Biochemist: The target is a recombinase: MKRSPLKSRRDKPRRKAPERVQHNRTKPKAGAPPTARERQHIAEVGAMPCLVCGRPSTVHHVTASRHGGRITRTHKRVVPLCPVHHQIQHGPRESVEALNHGGFFDEYGIDLLAVADRLWAAFEARG

The starting nanobody, numbered sequentially along its chain, is: QVQLQESGGGLVQAGGSLRLSCTASGRTDSINLMGWFRQAPGKEREFVATVTWIKGSTDYADSVKGRFTISRDNAKNTVYLQMNSLKPEDTAVYYCAAIDVGDFDPDGPLDYWGQGTQVTVSS

Structural biologist: The structures and binding outcomes we discuss are all computed predictions, not measurements.

Biochemist: The first step is Ile54Arg, in the binder's CDR2. What happens?

Structural biologist: Ile54 has no consistent contact with the target. The replacement is predicted to improve binding greatly, so this design becomes the template, the best so far, on which we build. Arg54 only grazes target Glu107, Tyr108 and Gly109; attraction to the glutamate may help, but such light contact hardly explains the gain.

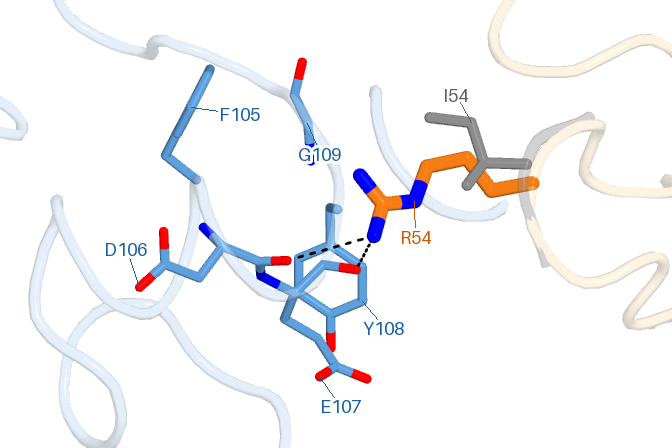
Ile54Arg, with the old side chain gray, the new one orange, and target Phe105, Asp106, Glu107, Tyr108 and Gly109 blue. Only one of the repeated predictions is pictured each time, with dashes for its possible hydrogen bonds; the discussion ignores those that don't recur across predictions.

Biochemist: And Lys55Leu, next door?

Structural biologist: Lys55 forms a salt bridge with target Glu107. The variant ranks far worse and is set aside. It has no reliable pose, so I can only infer that this template depends on the charge pair.

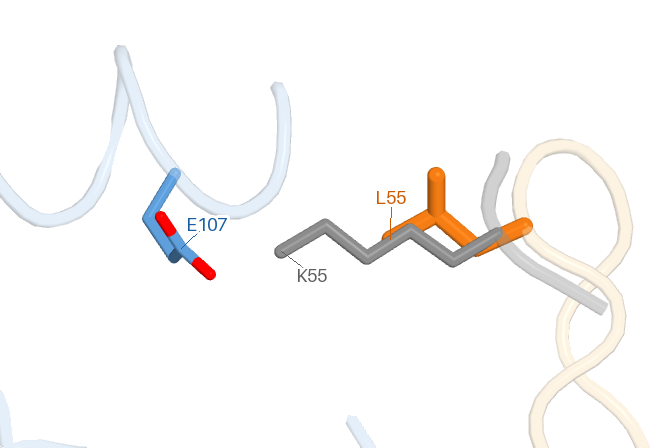
Lys55Leu laid onto the earlier design's pose, beside target Glu107.

Biochemist: What about Asp107Leu in CDR3?

Structural biologist: The binder's Asp107 has no regular partner on the target. Leucine ranks better and joins the template. It rests against target Ala121 and Ala125, and binder Asp100 gains a backbone hydrogen bond to target Arg118. Those helical alanines probably offer a nonpolar patch that suits leucine better than a carboxylate.

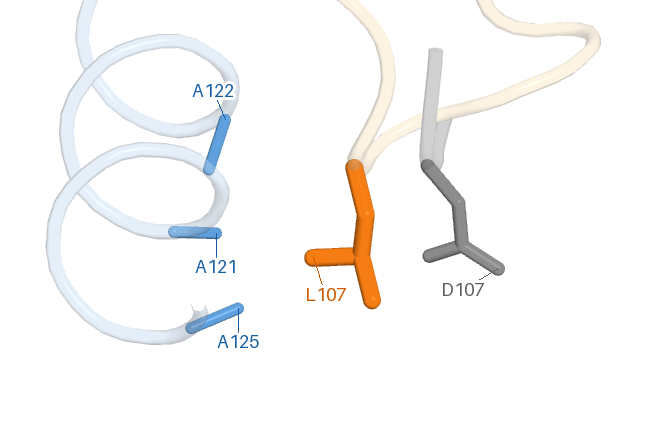
Asp107Leu with target Ala121, Ala122 and Ala125.

Biochemist: How does Asp105Tyr fare in the same loop?

Structural biologist: Asp105 just brushes target Arg118. Tyrosine is predicted to impair binding severely, so aspartate stays. Tyr105 makes a backbone hydrogen bond to Arg118, but binder Leu107 loses target Ala125. The ring may disturb the loop, and removing a negative charge near arginine could add to the cost.

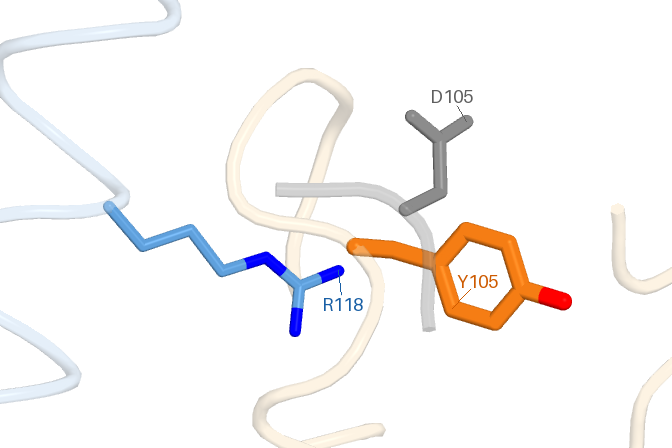
Asp105Tyr beside target Arg118.

Biochemist: And Gly108Glu?

Structural biologist: This CDR3 glycine lightly touches target Arg118 and Ala122. The design ranks far worse, and the template stands. Glu108 only skims Arg118, without a salt bridge. Binder Ile99 picks up target Leu51, while target Ala121 passes from binder Leu107 to Pro106. Perhaps another charge in an already acidic loop rearranges it unfavorably.

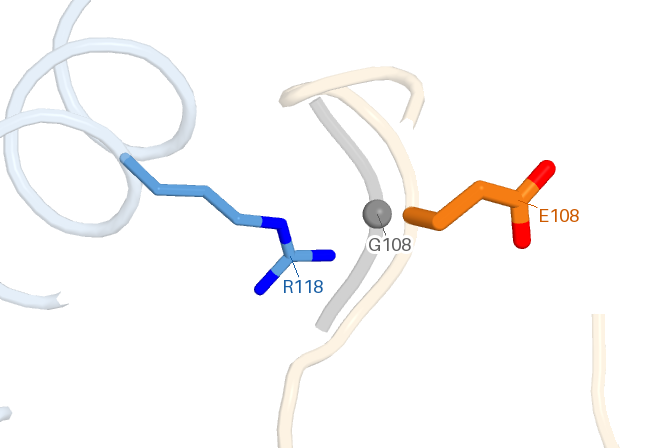
Gly108Glu beside target Arg118.

Biochemist: Back in CDR2, what does Thr52Asn do?

Structural biologist: Thr52 scarcely reaches target Val52. Predicted binding improves, and asparagine is carried forward. It hydrogen-bonds to the backbone of Val52, while binder Arg54 settles against target Gly109. The amide probably reaches a backbone group that threonine's hydroxyl cannot.

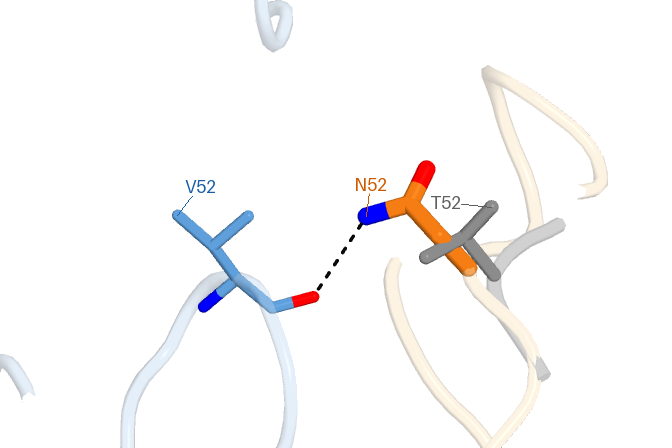
Thr52Asn beside target Val52.

Biochemist: What comes of Leu110Ser in CDR3?

Structural biologist: Leu110 lies against target Val115, Arg118 and Leu119. Serine ranks far worse and is dropped. No dependable pose emerges, but a small polar side chain presumably cannot cover that largely hydrophobic helix face.

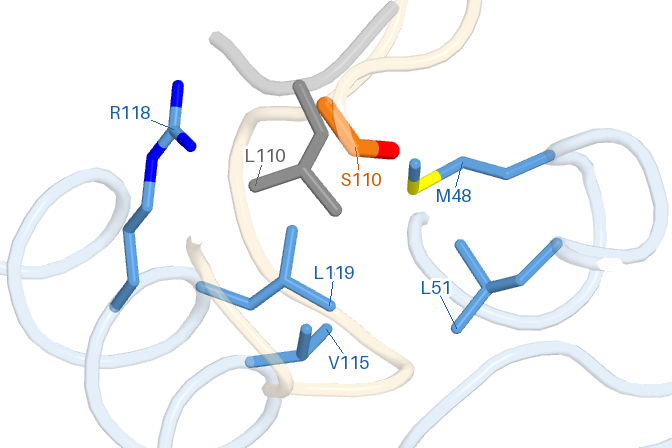
Leu110Ser laid onto the earlier design's pose, with target Met48, Leu51, Val115, Arg118 and Leu119.

Biochemist: And Leu33Met, in CDR1?

Structural biologist: Leu33 nestles against Val52 and Cys53 in a target loop. Methionine is predicted to impair binding greatly, so leucine remains. Met33 makes only glancing contact with target Cys50, Leu51, Val52 and Gly54. Binder Asn52 loses its hydrogen bond, though Lys55 gains packing against target Glu107. The longer, unbranched chain seems to fit poorly despite being hydrophobic.

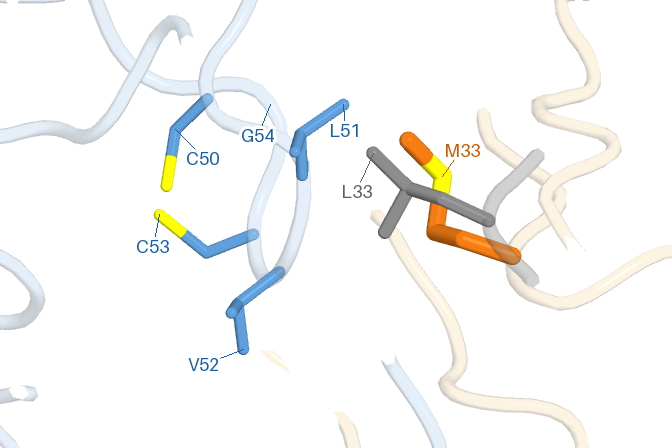
Leu33Met with the target loop from Cys50 to Gly54.

Biochemist: The next step is Gly102Gln. How does it rank?

Structural biologist: Gly102, in CDR3, has a backbone hydrogen bond to target Arg118. The variant ranks worse and is not kept. Gln102 bonds to the backbone of target Gly109 instead; binder Val101 meets target Val115, and binder Gly108 gains a backbone bond to Arg118. These gains leave the decline unexplained, though glycine's flexibility may matter.

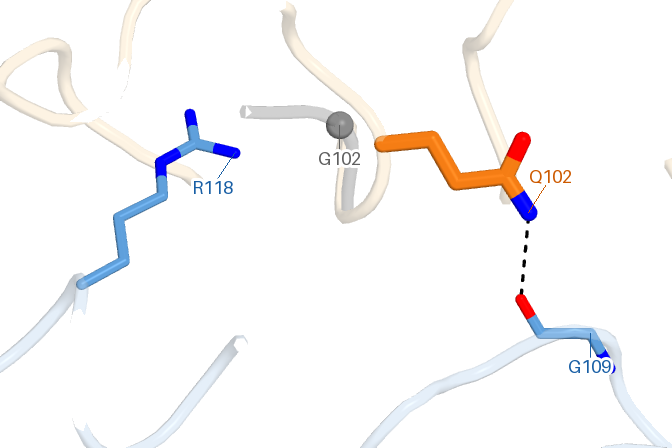
Gly102Gln with target Gly109 and Arg118.

Biochemist: What about Lys55Leu together with Asp111Val?

Structural biologist: Lys55 still pairs with target Glu107, while Asp111 in CDR3 grazes target Met48 and Pro49. The combination ranks better, and both enter the template. Leu55 leans on target Tyr108, and Val111 on Pro49. Binder Ile99 and Leu110 gain target Leu51, although Leu110 loses its packing with Arg118 and binder Trp113 leaves Pro49. Added hydrophobic contact may offset the missing salt bridge. Lys55Leu alone ranks far worse on an earlier template, but Asp111Val is never tried alone, so neither can take the credit.

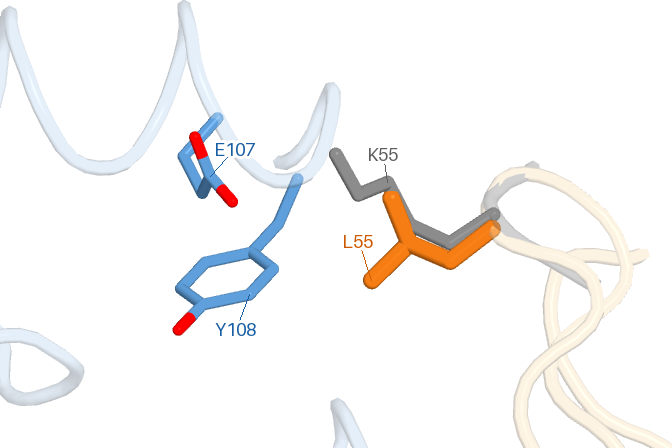
Lys55Leu with target Glu107 and Tyr108.

Biochemist: How about Phe104Trp in CDR3?

Structural biologist: Phe104 lies against target Arg118. The ranking hardly moves, and the template is unchanged. Trp104 has no persistent target contact, which suggests that the phenylalanine's packing contributes little.

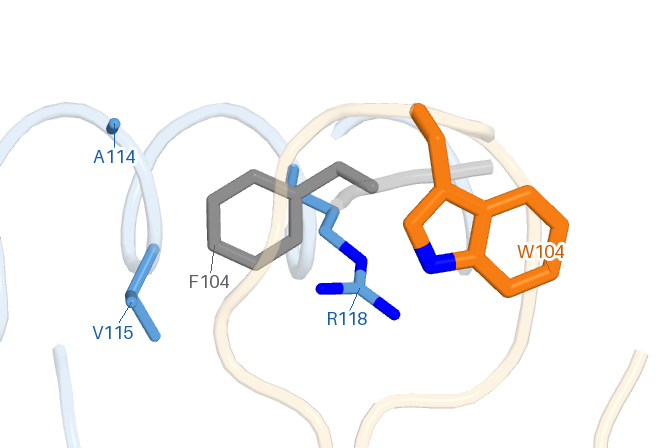
Phe104Trp with target Ala114, Val115 and Arg118.

Biochemist: And Gly108Gln?

Structural biologist: Again the glycine brushes target Arg118 and Ala122. Predicted binding is about the same, so glycine stays. Gln108 and binder Asp103 make backbone hydrogen bonds to Arg118, and binder Pro106 meets target Ala121 and Ala122. Glutamine is about as large as glutamate, hinting that charge causes the earlier penalty, although the templates differ.

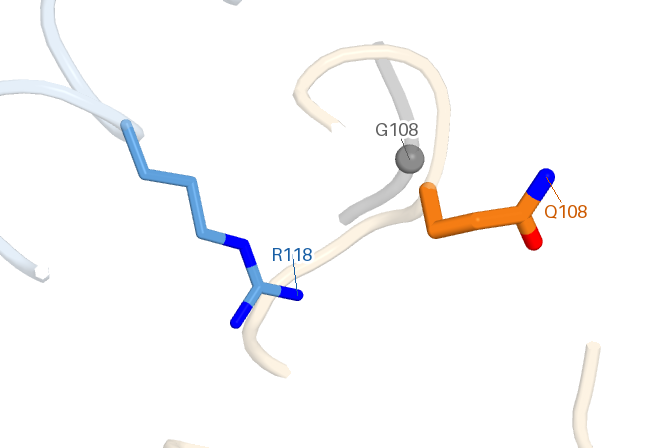
Gly108Gln beside target Arg118.

Biochemist: What does the neighboring replacement, Pro109Thr, do?

Structural biologist: Pro109 accepts a backbone hydrogen bond from target Arg118. Threonine ranks roughly level with it and is not adopted. It only skims Arg118, so that particular bond appears dispensable.

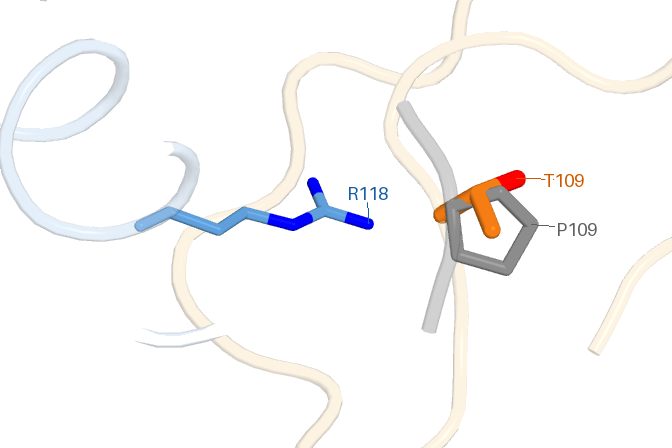
Pro109Thr beside target Arg118.

Biochemist: And Asp100Glu, also in CDR3?

Structural biologist: Asp100 has a backbone hydrogen bond to target Arg118. There is little predicted change, and the template holds. Glu100 keeps that bond and adds a salt bridge to Arg118, while binder Leu110 trades target Leu51 for Arg118. The new charge pair may merely balance the altered packing.

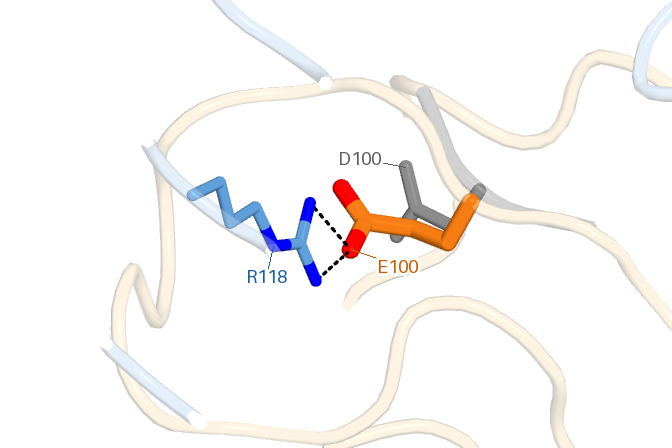
Asp100Glu beside target Arg118.

Biochemist: What happens with Leu33Asn in CDR1 plus Pro106Trp in CDR3?

Structural biologist: Leu33 sits against target Val52 and Cys53, and Pro106 lightly touches target Arg118, Ala121 and Ala122. Together the replacements rank far worse, and both are discarded. Asn33 contacts Val52 and hydrogen-bonds to its backbone, while Trp106 lies on target Leu119 and Ala122. But the pose shifts: binder Phe37 loses target Pro49, binder Phe47 loses target Gly54, and binder Thr50 loses its bond to target Cys53. That loosened hold on the target loop probably explains the drop, and either replacement could be responsible.

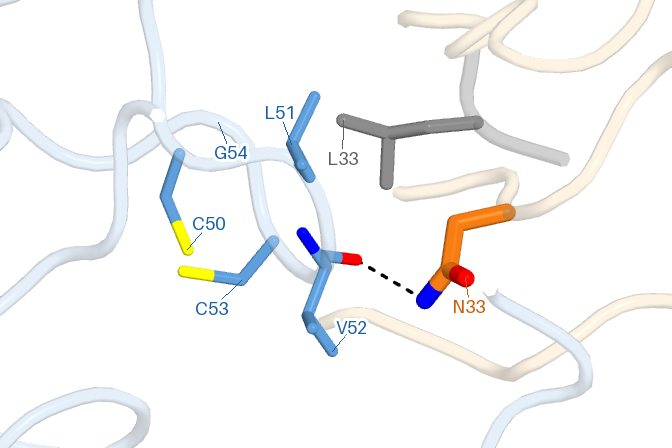
Leu33Asn with the target loop from Cys50 to Gly54.

Biochemist: And Leu33Val?

Structural biologist: The leucine, as before, touches target Val52 and Cys53. Valine ranks about the same, leaving the template as it is. Val33 keeps only Val52, and binder Phe37, Ile99 and Leu110 lose target Gly54, Leu51 and Val115, respectively. A compact, branched hydrophobic residue seems sufficient here.

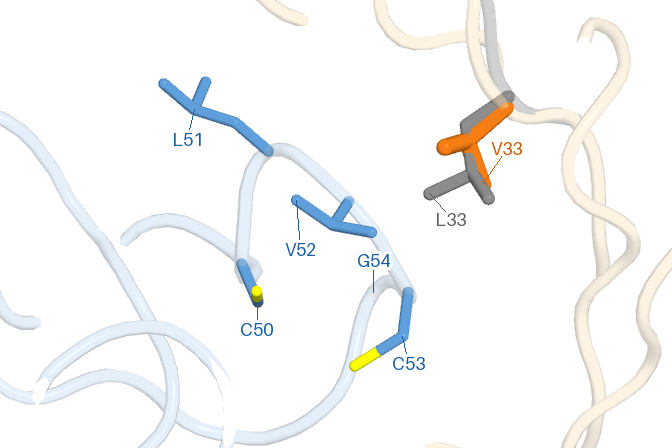
Leu33Val with the target loop from Cys50 to Gly54.

Biochemist: Which design ranks best overall?

Structural biologist: The one carrying Thr52Asn, Ile54Arg, Lys55Leu, Asp107Leu and Asp111Val. It ranks far better than the start, and its interface is predicted with confidence. Its sequence is: QVQLQESGGGLVQAGGSLRLSCTASGRTDSINLMGWFRQAPGKEREFVATVNWRLGSTDYADSVKGRFTISRDNAKNTVYLQMNSLKPEDTAVYYCAAIDVGDFDPLGPLVYWGQGTQVTVSS

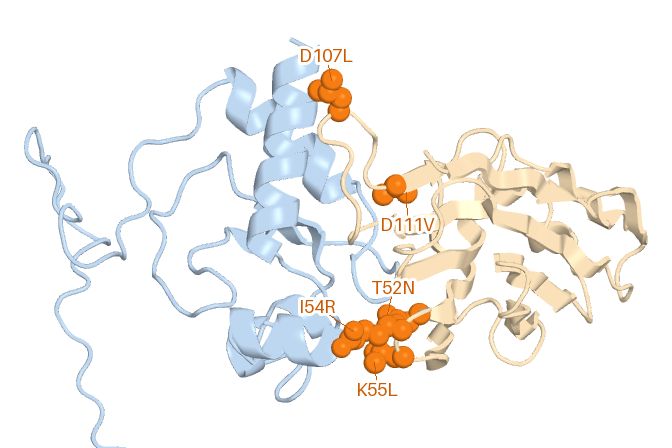
The final complex, with the target pale blue, the binder pale orange, and side chains that differ from the start as orange spheres.

Biochemist: So what does this target want from a binder?

Structural biologist: Along the target loop from Pro49 to Arg55, the predictions favor close hydrophobic packing combined with hydrogen bonds to its backbone. The binder supplies the packing through leucine or valine at 33, framework Phe37 and Phe47, Ile99 and Val111. Its Asn32, Thr50 and Asn52 supply the bonds, and its Asp59 forms a salt bridge with target Arg55.

They also favor arginine at binder position 54, which in the final design bonds to the backbones of target Asp106 and Glu107 and lies against Tyr108 and Gly109. On the target helix from Val115 to Ala125, they favor leucines at binder positions 107 and 110.

In the binder, they argue against methionine at 33, serine at 110, glutamine at 102, tyrosine at 105 and glutamate at 108. Leucine at 55 is favored only in the later template, alongside Val111. Extra bonds to target Arg118 bring no consistent predicted benefit, so preserving the hold on the target loop and the hydrophobic cover on the helix appears to matter more.